Recognition of a TNase-like domain-containing protein by a minibinder

Target, a TNase-like domain-containing protein: MYKYKAKAGKIIDGDTIDVVVDVGFKITVSQRIRLAGINTPETFRRKKNSEEYKRGIAAKNYLKKRLAENKNEITLETAKDPDLYGRYLGTIIVKDSNISLNDELLKKGHATVYKK

Starting minibinder, 67 residues: MRKELIKFLEFFEGARKIANAGKEYPPYTRDSVIDGYVLLERLFPEIEIDANPNLEEIVAAIRKYLQ

Predicted complex (target, then binder):
């Protein structure tokens, strides 16, 4: 398990964000992070008047608010090296909370558990 | 530039058709749609797209720009 300081950039949806990761040695890496262990409702492939779209936007807005409240500064925990090819699963933690944002989304009812 | 934008339009129109049919088809997965949207935004920042887009709005925005 790797821990990195990172800065959140674009919030793509409630479980997918772009981050800039500090990997040490004065090097940063841009990565797309999928929040591990959870699913949030789909937005891109849903109609705007659908219940799923509305719940997905609510999840995205919650994540955006919590990140903004913490100046978009996160601790990123991941099982993969951020410079590896492919999609990175991650747990994101902000300074003002003792639990991850992944767990916050679950507790607030914005996400469901994604097994495995 | 116009040829490449037309290819984006064809991709998003295909993705919309599959999603409206309630199906999942390999080239039109959630991840590929997200990747396409991010690339579109990077390559064509002049196209105005809603802050909370869906496929219908992405298609409409591209079509409007091509008029």
């Amino acid at each position: 398990m790797y821990k990195y300081k990172a800065k959140a950039g674009k919030i793509i949806d409630g479980d997918t964000i772009d981050v800039v990761v500090d990997v040490g040695f004065k090097i940063t890496v841009s990565q797309r992070i999928r929040l591990a262990g959870i699913n949030t409702p789909e937005t891109f492939r849903r109609k705007k008047n659908s219940e799923e779209y509305k719940r997905g936007i609510a999840a995205k807005n919650y994540l955006k608010k919590r990140l903004a409240e913490n100046k978009n500064e996160i601790t990123l925990e991941t099982a993969k090296d951020p410079d590896l090819y492919g999609r990175y699963l991650g747990t994101i933690i902000v300074k003002d909370s003792n639990i991850s944002l992944n767990d916050e989304l679950l507790k607030k009812g914005h996400a469901t558990v994604y097994k495995k | 530039m116009r040829k490449e934008l037309i290819k984006f339009l064809e991709f998003f129109e295909g993705a919309r058709k599959i999603a409206n049919a309630g199906k999942e088809y390999p080239p039109y997965t959630r991840d590929s749609v997200i990747d396409g949207y991010v690339l579109l935004e990077r390559l064509f920042p002049e196209i105005e797209i809603d802050a909370n887009p869906n496929l219908e709005e992405i298609v409409a925005a591209i079509r409007k720009y091509l008029q």

The site centred on a target loop bearing Phe44 and Arg45. Basic side chains, including Lys10, Arg32, Lys48 and Lys60, surrounded it, while Asp13 and Asp15 formed a small acidic patch. The binder met this surface mainly with its second and third helices and the loops preceding them. All structures and binding effects were evaluated by computation, not measured. Each mutant was made from the running best, initially the starting design.

Mutant 1. Tryptophan was put in place of Val33, which had rested on target Phe44 and Arg45, and valine in place of Tyr37, which had touched target Lys10 and Phe44. The predicted consequence for complex formation was a large loss. No reliable bound arrangement emerged. Crowding at one second-helix position or lost packing at the other could have been responsible.

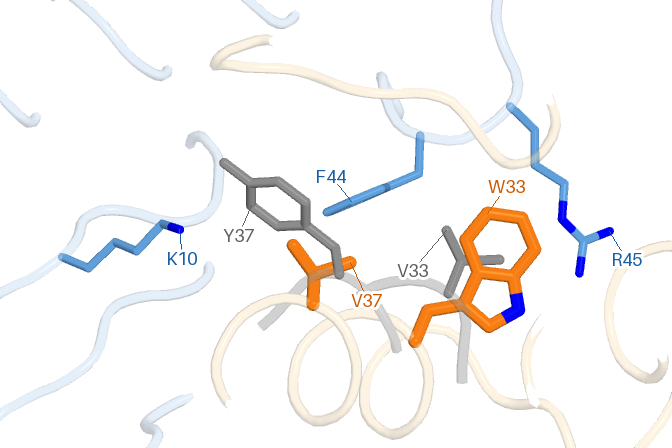
Tryptophan in place of Val33 and valine in place of Tyr37, with old side chains gray, new ones orange, and target Lys10, Phe44 and Arg45 blue. Throughout, dashed lines are the polar contacts of just the one model drawn; the discussion ignores those that don't recur across predictions.

Mutant 2. Asparagine stood in place of Ile58, a third-helix residue lying against target Phe44. This mutant was expected to bind far less avidly than the running best. Its position on the target was uncertain, but a polar amide was probably a poor substitute for hydrocarbon beside the aromatic ring.

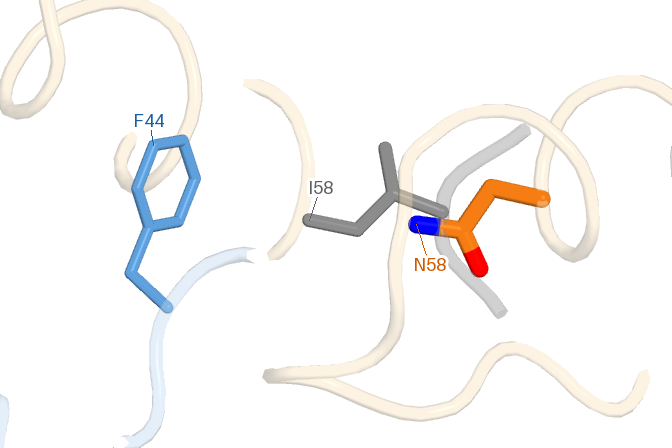
Asparagine in place of Ile58, beside target Phe44.

Mutant 3. Alanine took the place of Arg30, which had formed salt bridges from the second helix to target Asp13 and Asp15, and phenylalanine that of Glu57, the third-helix partner of target Lys48. Set against the running best, its computed binding was much inferior. The complex could not be modelled with confidence. Both replacements removed complementary charges, and either might have been costly.

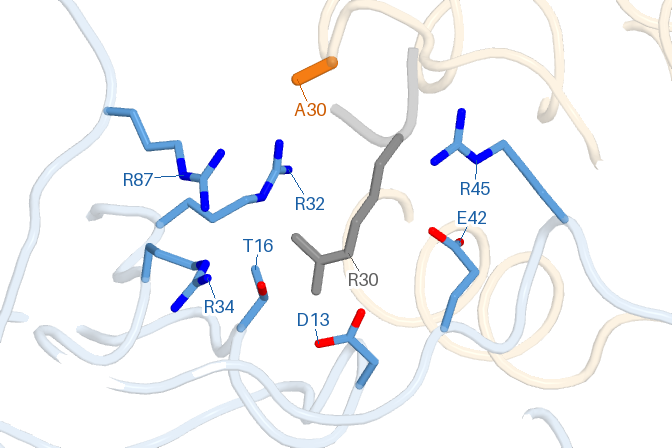
Alanine in place of Arg30, overlaid on the earlier pose near target Asp13, Arg34 and Glu42.

Mutant 4. Aspartate was put in place of both Leu55 and Glu57 in the third helix. The leucine had touched target Phe44 and Arg45 and shared a backbone hydrogen bond with Phe44; the glutamate had paired with target Lys48. A large loss of binding was predicted. No dependable geometry was obtained, although placing a charge in the leucine's packing site offered a plausible explanation.

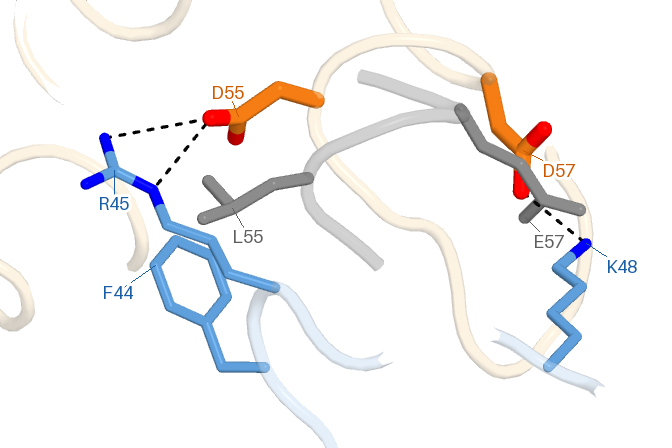
Aspartate in place of Leu55 and Glu57, with target Phe44, Arg45 and Lys48.

Mutant 5. Tyrosine stood in place of Asn54, and phenylalanine in place of Leu55, the neighbour of target Phe44 and Arg45. The loop asparagine had touched target Phe44 and Lys48 and hydrogen-bonded to the backbone of Arg46. The mutant was expected to bind much less avidly than the running best. Its placement was unresolved; perhaps the site lacked room for one or both rings.

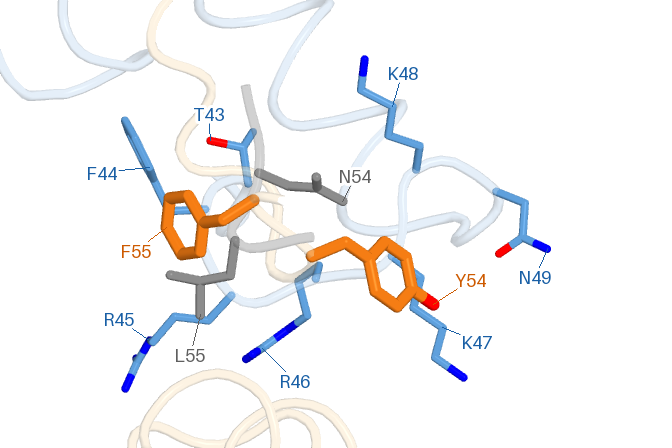
Tyrosine in place of Asn54 and phenylalanine in place of Leu55, overlaid on the earlier pose along target Thr43 to Asn49.

Mutant 6. Tyrosine was put in place of Arg30, which had lain against target Glu42 while bridging to Asp13 and Asp15. Modelled binding was inferior to that of the running best. New contacts could not be assigned, but a neutral ring presumably suited the acidic patch less well than a cation.

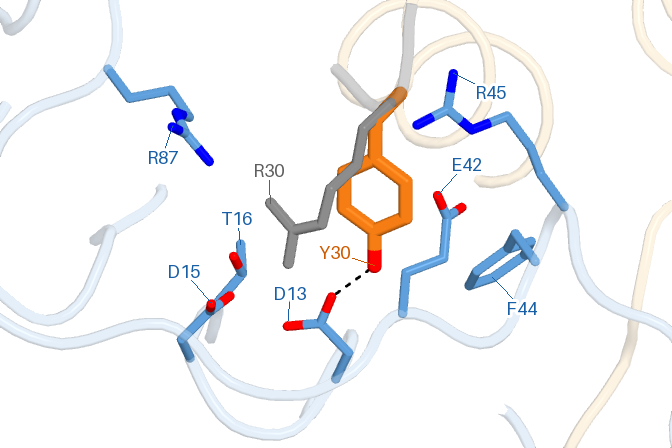
Tyrosine in place of Arg30, near target Asp13, Asp15 and Glu42.

Mutant 7. Tryptophan alone took the place of Asn54, the hydrogen-bond partner of the target's Arg46 backbone. The predicted effect on complex formation was a heavy loss. No convincing complex was found. Together with mutant 5, this suggested that the position needed a compact polar side chain.

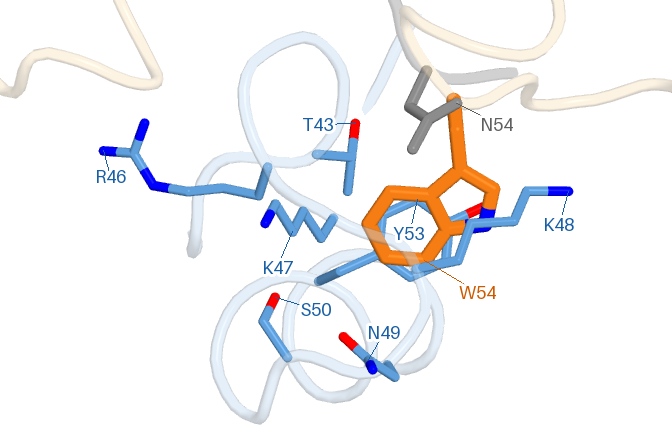
Tryptophan in place of Asn54, superimposed on the earlier pose near target Arg46, Lys48 and Tyr53.

Mutant 8. Tyrosine stood in place of Asp31, which had made a salt bridge from the second helix to target Arg87. This mutant was expected to bind far more weakly than the running best. Its bound geometry remained uncertain, and either lost charge or added bulk could have explained the result.

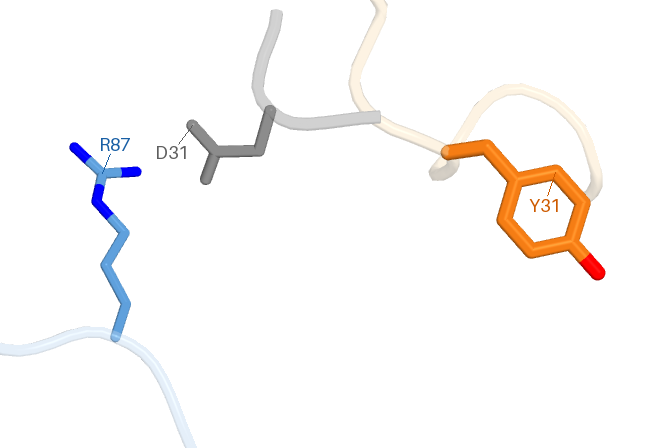
Tyrosine in place of Asp31, overlaid on the earlier pose beside target Arg87.

Mutant 9. Lysine was put in place of Glu24, a loop residue paired with target Arg45, and glutamine in place of Val38, which had touched target Ile12 and Arg32 from the second helix. Computed binding fell far below that of the running best. With no trustworthy complex to inspect, repulsion from Arg45 and poorer nonpolar packing both remained possible causes.

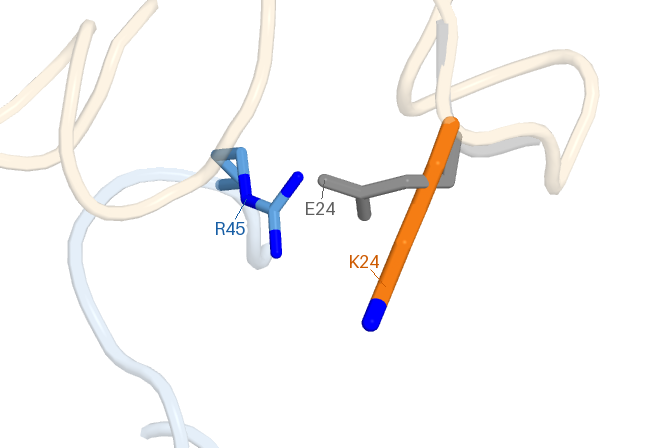
Lysine in place of Glu24, superimposed on the earlier pose beside target Arg45.

Mutant 10. Aspartate alone stood in place of Glu57, which had both leaned on target Lys48 and paired with its charge. The predicted consequence was a gain in binding, and this mutant became the running best. The shorter acid kept the salt bridge without the packing. Elsewhere, binder Glu24 settled against target Arg45, binder Tyr37 hydrogen-bonded to target Lys10, and binder Arg30 no longer lay close to the like charge of target Arg34. A better overall seating may have explained the gain, which also pointed to the Leu55 replacement as the liability in mutant 4.

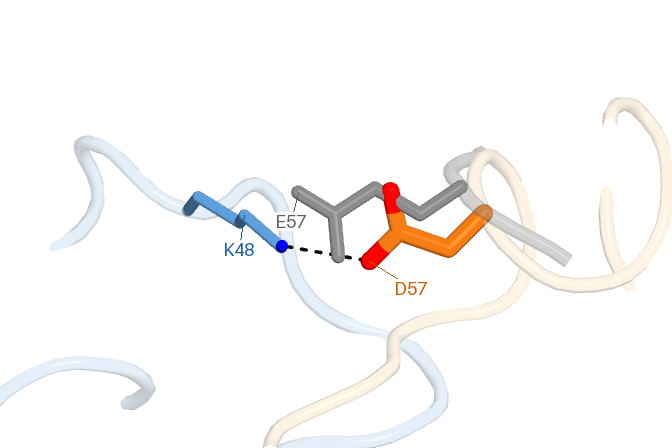
Aspartate in place of Glu57, beside target Lys48.

Mutant 11. Methionine took the place of Glu24, which had made both packing and ionic contact with target Arg45. The mutant was expected to bind far less avidly than the running best. It could not be placed reliably. Since mutant 9 had also lacked this acid, the negative charge seemed important.

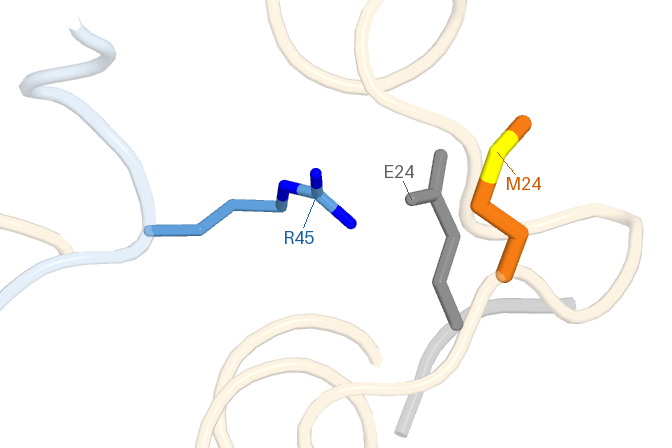
Methionine in place of Glu24, overlaid on the earlier pose beside target Arg45.

Mutant 12. Glutamate was put in place of Ala51, a loop residue whose backbone had hydrogen-bonded to target Lys60, and aspartate in place of Glu56, which had only grazed target Lys47 from the third helix. Predicted binding was far superior, and both replacements entered the running best. Glu51 kept the backbone bond and added a salt bridge to target Lys64, while Asp56 formed one with Lys47; binder Glu24 lost its packing against target Arg45. The new ion pairs probably supplied the gain, in unknown shares.

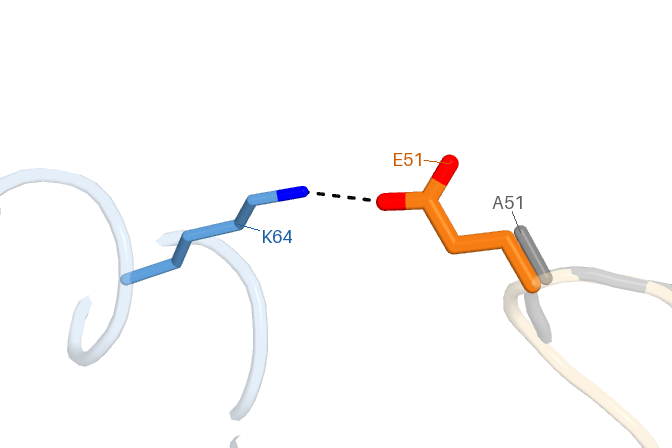
Glutamate in place of Ala51, beside target Lys64.

Mutant 13. Aspartate stood in place of Glu51, the partner of target Lys60 and Lys64, and alanine in place of Leu55, which had rested on target Arg45 and bonded to the Phe44 backbone. The computed consequence for binding was a large loss. Asp51 retained both interactions. Ala55 kept its backbone bond but lost the packing, and binder Glu24 now lay near the like charge of target Glu42. Trimming the leucine seemed the likelier cause, though it was not tested alone.

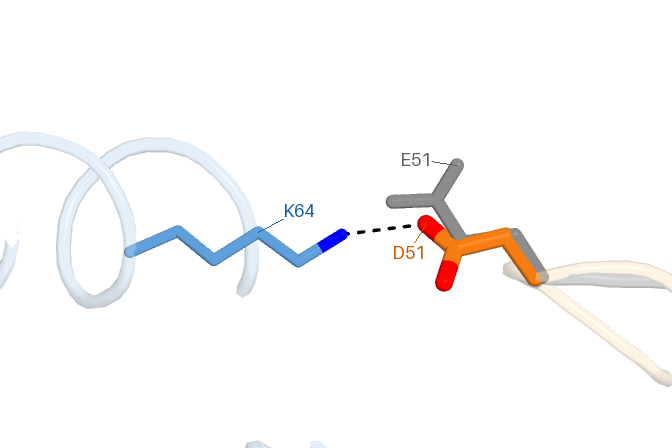
Aspartate in place of Glu51, beside target Lys64.

Mutant 14. Aspartate was put in place of Glu41, which had lain along target Lys10 in a salt bridge from the second helix, and glutamine in place of Asp57, the partner of target Lys48. The mutant was expected to bind much more weakly than the running best. Its interface was undefined. Shorter reach at position 41, lost charge at 57, or both might have mattered.

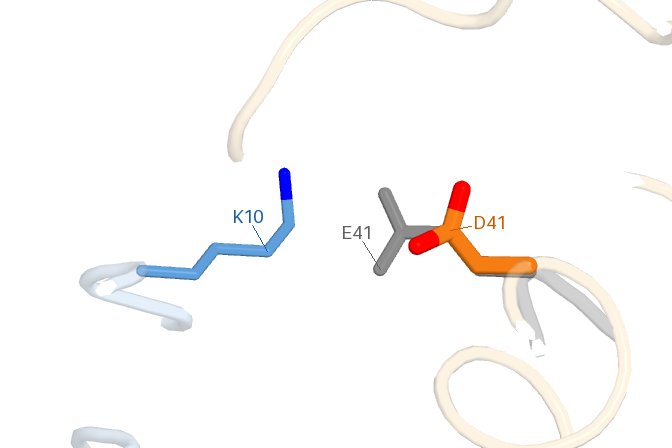
Aspartate in place of Glu41, superimposed on the earlier pose beside target Lys10.

Mutant 15. Valine took the place of Asn52, a loop residue that had touched target Ile57 and hydrogen-bonded to target Lys60 and, through its backbone, Tyr53. Against the running best, modelled binding was greatly inferior. Valine kept the backbone bond and packed against Tyr53 and Ile57, but the bond to Lys60 vanished. Binder Arg30 paired with target Glu42 while again approaching target Arg34. The added contacts apparently did not repay the lost hydrogen bond.

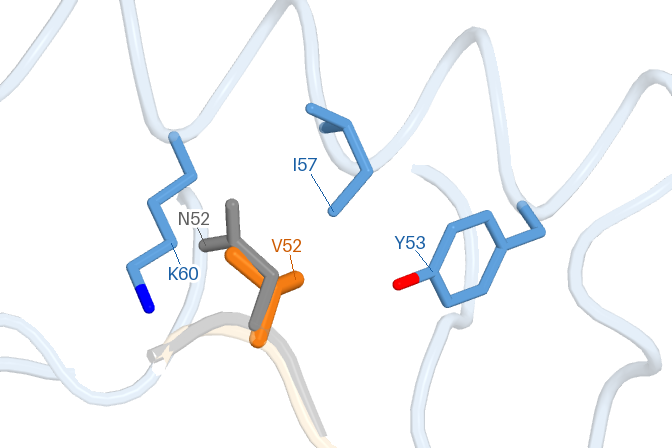
Valine in place of Asn52, with target Tyr53, Ile57 and Lys60.

Mutant 16. Serine stood in place of Thr29, a loop residue in marginal contact with target Arg45, and isoleucine in place of Glu41, the ionic partner of target Lys10. The predicted consequence was a gain in binding, and both replacements were kept. Ser29 remained peripheral, while Ile41 rested against Lys10 without a salt bridge. Isoleucine may have suited the lysine's hydrocarbon stem, but the contacts did not clearly explain the gain or assign it to either replacement.

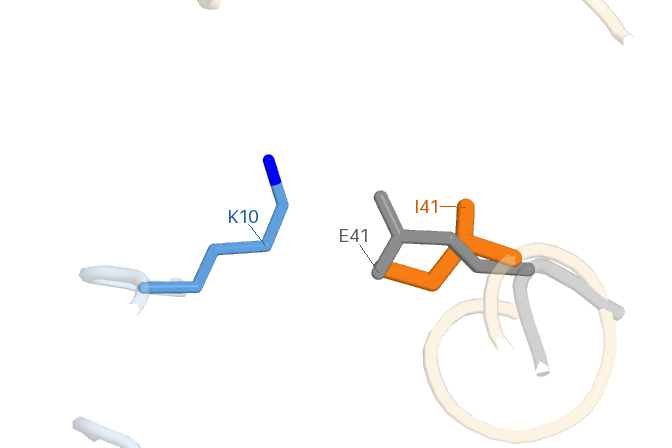
Isoleucine in place of Glu41, beside target Lys10.

The best design overall was mutant 16, which carried Ser29, Ile41, Glu51, Asp56 and Asp57 and was predicted to bind far better than the starting design.

Final sequence: MRKELIKFLEFFEGARKIANAGKEYPPYSRDSVIDGYVLLIRLFPEIEIDENPNLDDIVAAIRKYLQ

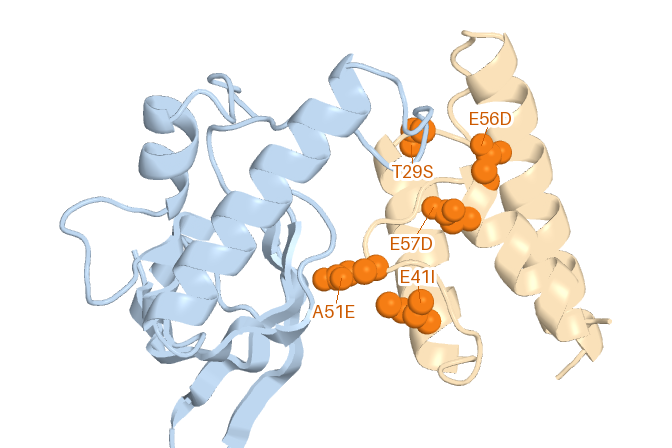
The final complex, with the target pale blue, the binder pale orange, and side chains differing from the start as orange spheres.

The predictions favored a binder that enclosed target Phe44 with Val33, Ile34, Tyr37, Pro53 and Ile58, and laid Leu55 against target Arg45. Compact, hydrogen-bonding asparagines were preferred at binder positions 52 and 54, and arginine at 30 for the acidic patch. Around this core they favored acids at 24, 50, 51, 56 and 57, facing target Arg45, Lys48, Lys64, Lys47 and again Lys48. Position 41 did not need its charge, at least alongside Ser29. Aspartate was preferred to tyrosine at 31, although its salt bridge was absent from the final complex. The predictions disfavored polarity at 58, bulky rings at 54, valine at 52 and loss of charge at 24 or 30; on evidence from paired replacements only, they also argued against disturbing Leu55 or the packing residues at 33, 37 and 38.